Side chains at the interface between a minibinder and a MarR-family regulator

The target was a MarR-family DNA-binding transcriptional regulator from Actinomycetes, with the sequence: MNDTEPSAVPWLSADEQRAWRAFVRVHLKLSARMAADLQSHSGLSSADFEVLVAVTDVSEGRVRFQDLAKDLDWEQSRLSHQIRRMIKRDLVAREECEEDGRGAYVAISEHGRAVIEAAAPRHVRVVRRLVLDGLTAEEFAELGRLSAKLSDQIDRVETA

The starting design was a minibinder of 87 residues: LSIILEIALELLEELYEQWKEEGFEKNVPEYAEFLDVVINFSYDNAESEEDEEFFKELKYDFDPTEADAEETVRHFEKLIEYLRRRR

Computed backbone of the complex, before any changes:
């Protein structure tokens, strides 16, 4: 009746391991190459870029600190640390909001806006070169479908 | 060592050897960003509290936008050595 505990583990098959390894590896390779290109051509880290994009996606170029952390899905301590680094480099500024009396805003600076506006077109071209040019339109659409399916599965497991 | 962290070590070793062949004084900003990506990936996939603490300290100690070549090499080697011990 008692099985060995190793036999109860749902280990991946050889084919499943190969596919999973490829998925993890491509994510890491893509992330590393995009980060390096961004730094060498714009002087931005990946974290810098994410913050600047999130702040500019909100109309006015300013966003409440807690809303920014939520939008990025970052811990507030992580965001606070990152914002301090970016203020030192004049990419963003903190602004007080008198209307609610409590929240600080993160606002893009003139320099930060110039940097992200210069960086964004090249960033898109890099994504196209590294990903889209290596796939057919059908393959990229399938990647999108599979990605959405996995995202839905993660949500289902978390709410179960 | 999980499949995930094994992949991190393999990429880190590949990047380190590539950089060594180019010369460690070259392309420092690019390699600092490569390292930062791998540090964050390792942290996100930590398997134990010991691993999590090590990666977290490394993550806070290393700033890829300010690191020079010597600092970047040192952190590459520190992370490679840690991950190798976990094999």

The site was mostly helical. Binder helix 1 lay along the target from Q17 to K29, helix 2 covered the stretch from target H27 to S45, and helix 3 and the loop after it faced a basic patch that included target R78, R85 and R89. All structures and binding outcomes described here were computed, and none was measured in an assay. Each variant was made from the running best, initially the starting design, and compared with it.

The first variant changed V to A at position 37, in binder helix 2, and was predicted to perform far worse against the target than the running best. Valine had rested against target S31 and A32, whereas with alanine the binder could not be placed with confidence. Small target residues leave room for the binder to fill, and alanine was probably too short to fill it.

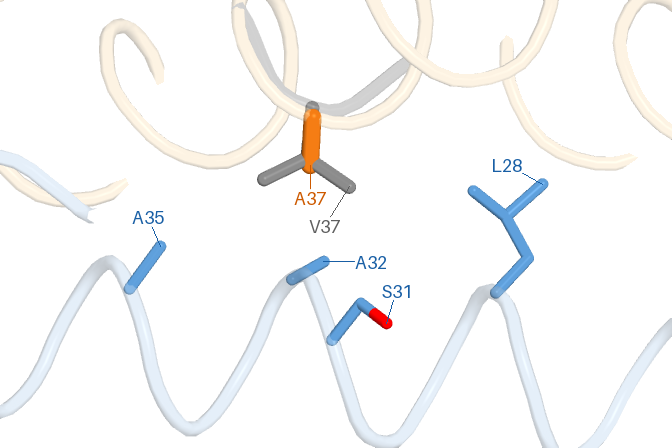
V to A at binder position 37, with the old side chain in gray, the new one in orange and target L28, S31, A32 and A35 in blue. Dashes in these pictures mark polar contacts in a single prediction; the text follows the consensus of the predictions, so the two can differ.

D to R at position 63, in the loop after binder helix 3, was a predicted loss for binding. Aspartate had formed a salt bridge with target R85, while arginine found no stable partner. Other contacts went too, including that of binder T65 with target R89. The likely cause was that an attraction to the basic patch had become a repulsion.

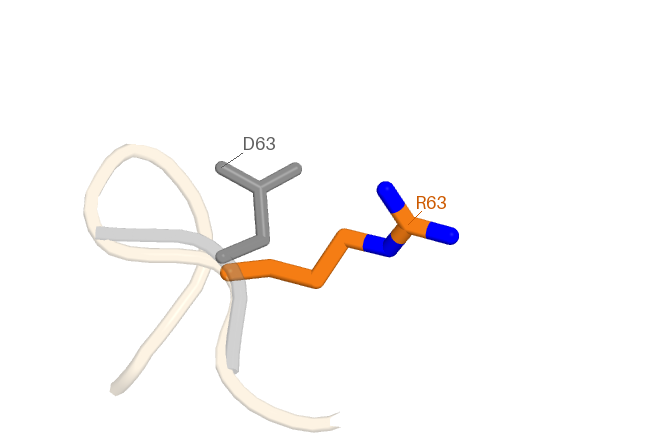
D to R at binder position 63, with the old binder laid onto the new pose and no target residue near enough to be drawn.

With V to N at position 37, the running best was expected to remain the better binder. Asparagine still met target S31 and A32, reached A35 and made a hydrogen bond to the A32 backbone, but binder P29 and T65 lost their contacts with target Q39 and R89. Burying an amide strips it of water, and the new bond may not have repaid that cost.

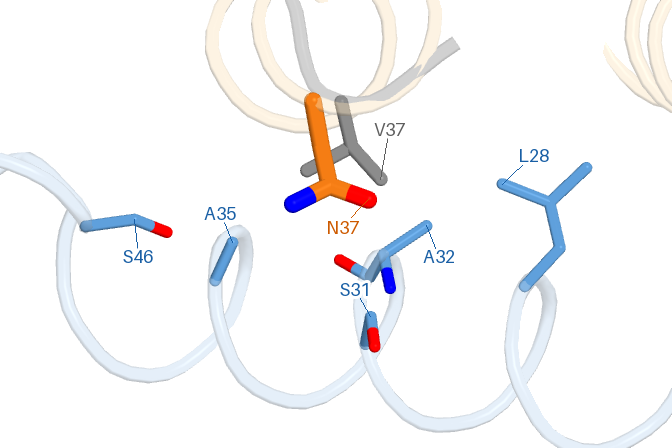
V to N at binder position 37, beside target L28, S31, A32, A35 and S46.

The variant with A to L at position 8, in binder helix 1, performed far worse in the predictions than the running best. Alanine had only grazed target L28. Leucine gave no reliable bound arrangement, so there were no new contacts from which to read a cause.

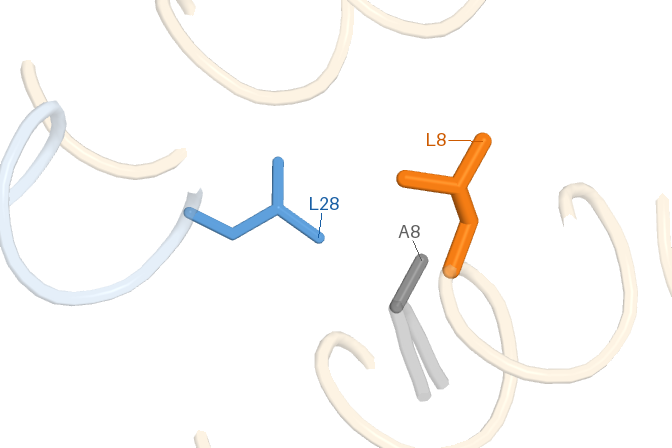
A to L at binder position 8, next to target L28.

L to Y at position 11, also in helix 1, was a computed gain for binding. Tyrosine kept leucine's contacts with target L28 and K29 and extended to A32, although binder P29 lost touch with target Q39. The longer aromatic side chain plausibly covered more of the target helix, including the hydrocarbon stem of the lysine. This variant became the running best.

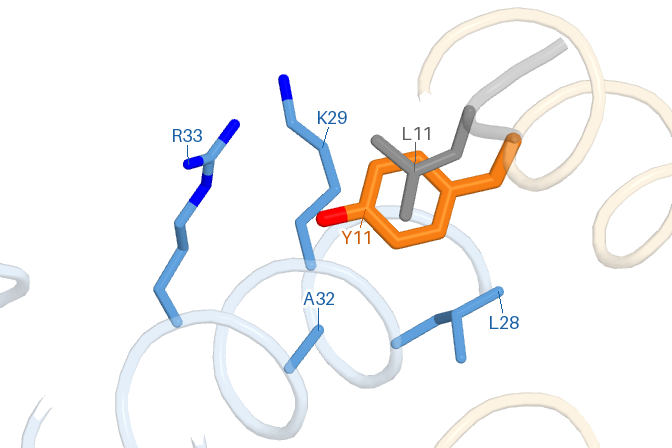
L to Y at binder position 11, with target L28, K29, A32 and R33.

With F to M at position 34 in helix 2 and K to G at position 59 in helix 3, the running best was predicted to be outperformed. Methionine lay against target A32, R33 and A36, as phenylalanine had. Glycine kept a backbone hydrogen bond to target R85 and removed a positive charge from beside target R78, which now formed a salt bridge with binder D44. Binder P29 also regained target Q39. Relief of repulsion was a reasonable explanation, but neither mutation was tested alone. Both were carried forward.

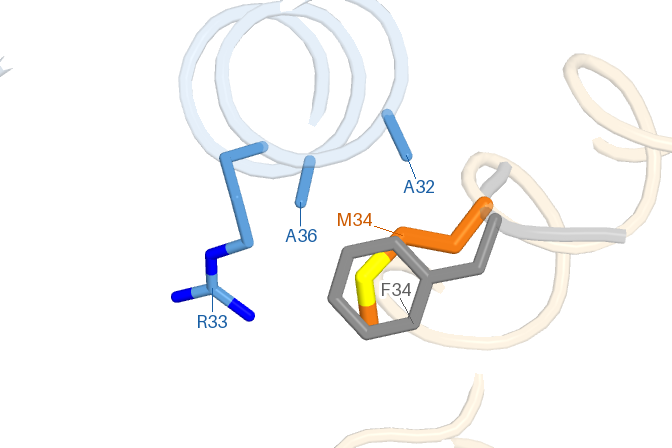
F to M at binder position 34, facing target A32, R33 and A36.

The variant combining Y to D at position 11 with M to W at position 34 was modelled as binding far worse than the running best. Aspartate made a salt bridge with target R25 and still touched L28, but gave up K29 and A32. Tryptophan gained a hydrogen bond to the backbone of target A32 and lost R33. The new polar contacts apparently did not compensate for the lost packing, though the blame could not be divided.

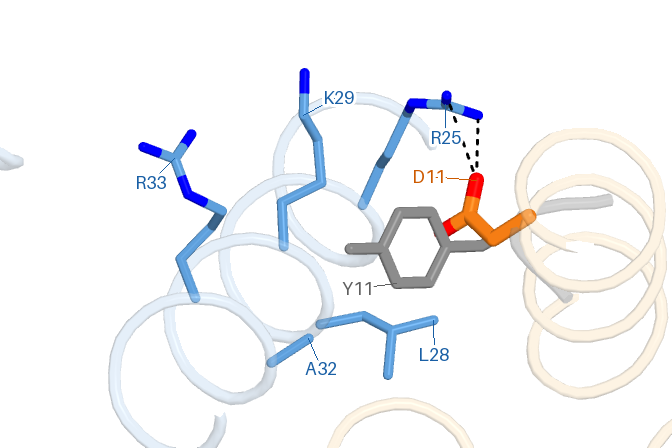
Y to D at binder position 11, with target R25, L28, K29, A32 and R33.

E to Y at position 14 in helix 1, together with D to Y at position 63, was a predicted loss for binding. Binder Y14 had no lasting contact in place of the salt bridge to target R25, and Y63 leaned on target R85 without pairing with its charge. Binder E10 and E66 took up salt bridges with those arginines, but binder D44 lost its bridge to target R78, and hydrogen bonds from helix 3 disappeared. Either mutation could have contributed.

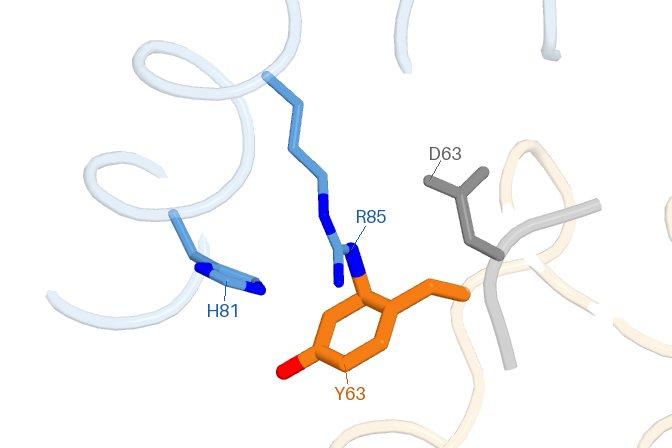
D to Y at binder position 63, near target H81 and R85.

After A to W at position 8 and Y to E at position 11, the running best was still expected to be the better binder. Tryptophan reached target V24 and L28. Glutamate kept target L28 and K29, lost A32 and paired with R25, while binder E14 lost its own bridge to that arginine, so the new salt bridge was only an exchange. Since tryptophan was accommodated here, size alone seemed unlikely to explain the earlier result with leucine at position 8.

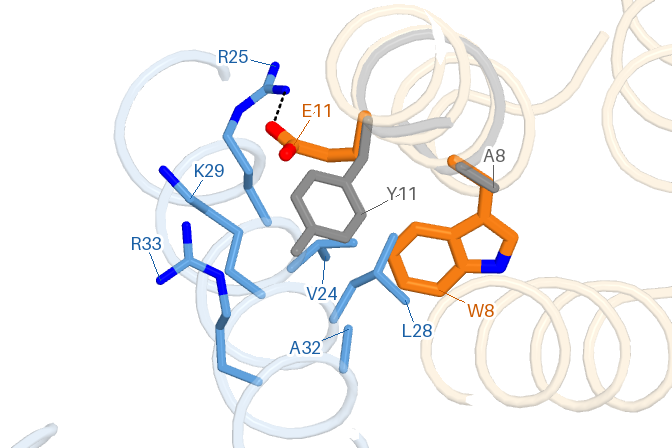
A to W at binder position 8 and Y to E at position 11, with target V24, R25, L28, K29, A32 and R33.

The variant carrying E to L at position 33 in helix 2 and D to H at position 61 in helix 3 was predicted to perform worse than the running best. Leucine kept glutamate's contacts with target A35, Q39 and S45 but lacked its hydrogen bond to the S46 backbone. Position 61 had no persistent target contact before or after. The contacts did not settle which mutation was responsible.

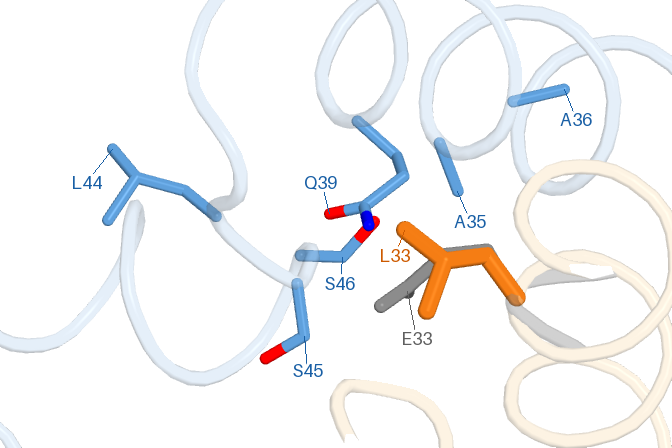
E to L at binder position 33, among target A35, A36, Q39, L44, S45 and S46.

Y to P at position 11 was a large computed loss for binding. Proline touched target R25 and L28 but not K29 or A32, and binder I4 came away from target V24. Proline has no backbone amide hydrogen to donate within a helix, so it probably distorted helix 1 as well as covering less surface.

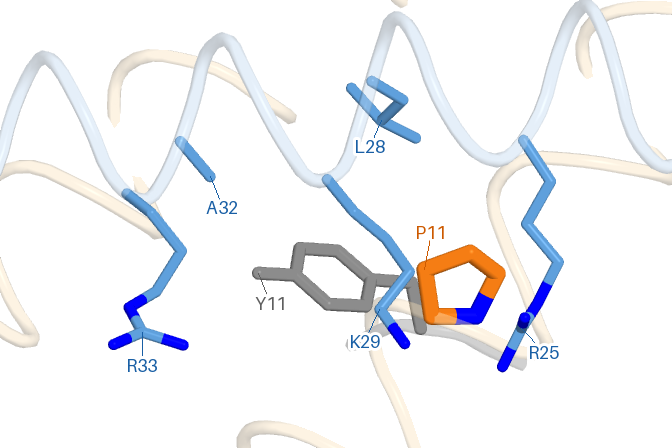
Y to P at binder position 11, opposite target R25, L28, K29, A32 and R33.

With D to Y at position 63 on its own, the running best was predicted to remain the better binder. Tyrosine again lay against target R85 without a salt bridge, and hydrogen bonds from binder G59 and Y60 to target R85, and from Y60 to target S77, were lost. Together with the arginine variant, this suggested that aspartate helped hold target R85 where the neighbouring binder backbone could engage it.

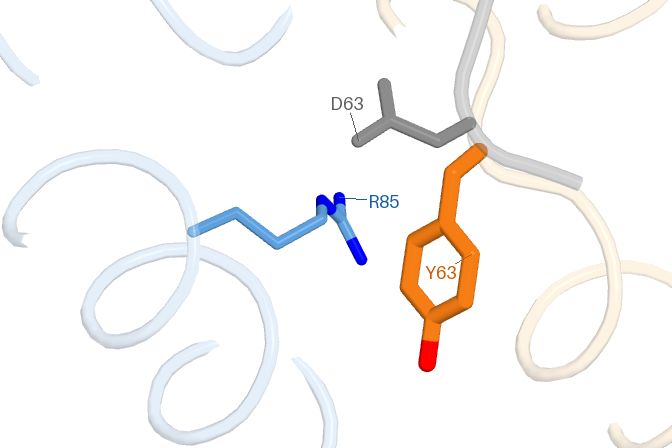
D to Y at binder position 63, beside target R85.

The variant with E to G at position 33 was predicted to perform better against the target than the running best. Glycine only brushed target A35 and Q39, and the hydrogen bond to S46 was gone. However, the backbones of binder P29 and P64 now made hydrogen bonds to target Q39, and binder T65 met target S45. Removing the side chain may have let the surfaces settle closer, which leucine would not have allowed. The mutation was carried forward.

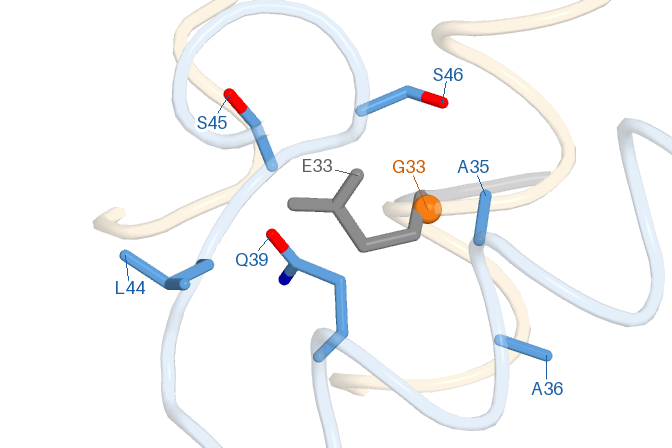
E to G at binder position 33, among target A35, A36, Q39, L44, S45 and S46.

I to V at position 7 with E to K at position 14, both in helix 1, was binding-neutral in the predictions. Valine kept target V24 and R25 but lost R21, and lysine traded the salt bridge with target R25 for a like charge near K29. New contacts of binder I3 and I4 with target W20, and of binder E6 with target R21, may have offset this. Neither mutation was kept.

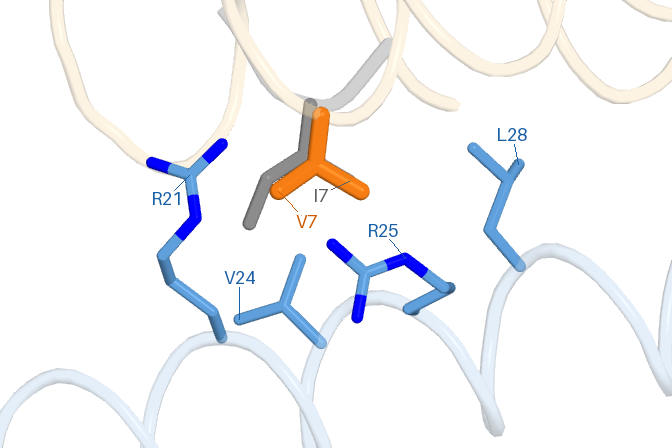
I to V at binder position 7, with target R21, V24, R25 and L28.

With D to G at position 36, in helix 2, the running best was expected to be matched as a binder. Aspartate had only skimmed target S45 and S46, so little seemed to be lost when glycine made no regular contact. Binder F41 picked up target H27, and the running best stayed as it was.

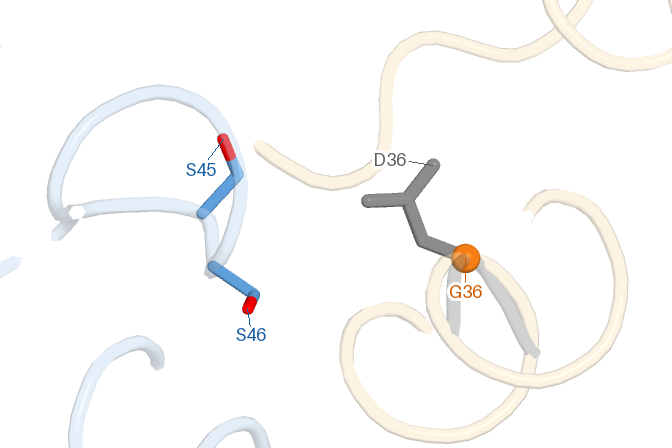
D to G at binder position 36, near target S45 and S46.

The variant with H to E at position 75, in helix 4, performed on a par with the running best in the calculations. Neither side chain engaged the target consistently, as would be expected of a position outside the interface. The mutation was not retained.

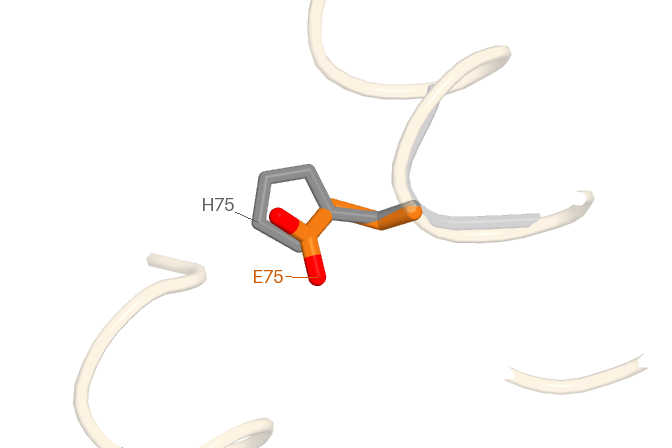
H to E at binder position 75, with no target residue close enough to be drawn.

I to V at position 7 with Y to E at position 60, in helix 3, was predicted to be binding-neutral. Valine this time kept target R21, V24 and R25. Glutamate retained target H81 and the backbone hydrogen bond to R85, but lost tyrosine's interactions with S77 and R78. Gains elsewhere, including binder I3 against target W20 and a salt bridge from binder E6 to target R21, may have balanced the loss. Neither mutation was carried forward.

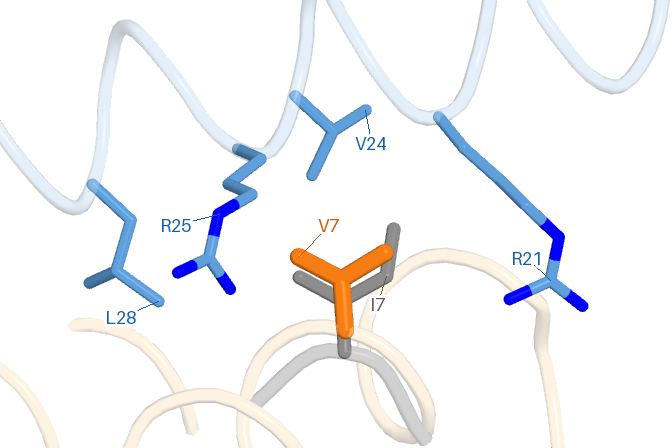
I to V at binder position 7, alongside target R21, V24, R25 and L28.

The best design overall therefore carried L to Y at position 11, E to G at position 33, F to M at position 34 and K to G at position 59. It was predicted to bind far better than the start, with a confidently modelled interface. Its sequence was: LSIILEIALEYLEELYEQWKEEGFEKNVPEYAGMLDVVINFSYDNAESEEDEEFFKELGYDFDPTEADAEETVRHFEKLIEYLRRRR

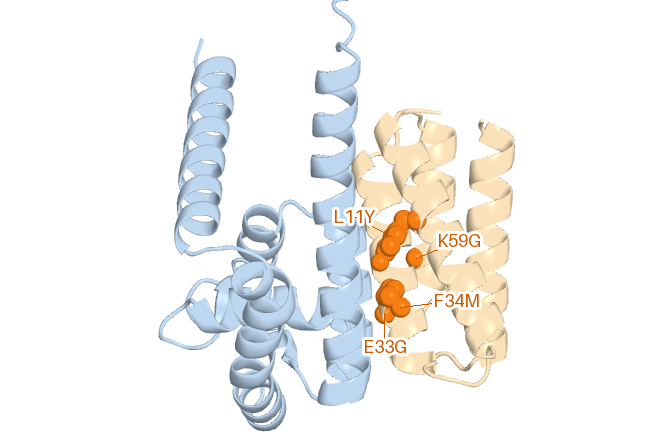
The whole final complex, with the target in pale blue, the binder in pale orange and the side chains that differ from the start as orange spheres.

Along the target helix from V24 to A36, the predictions favored a largely nonpolar binder surface, with tyrosine at position 11 reaching across target L28, K29 and A32, and valine at position 37 against target S31 and A32. Methionine suited position 34, although its separate contribution was unknown, and glycine was preferred to glutamate at position 33. At the basic patch, they favored aspartate at binder position 63 to pair with target R85 and, less certainly, no positive charge at position 59 near target R78.

The changes to avoid, according to the predictions, were a smaller or polar residue at binder position 37, leucine at position 8, proline at position 11 and loss of the acid at position 63. Acids at position 11 also fared poorly, though only ever in company with another mutation. Binder positions 36 and 75 tolerated the substitutions tried, as did positions 7, 14 and 60 in particular pairings.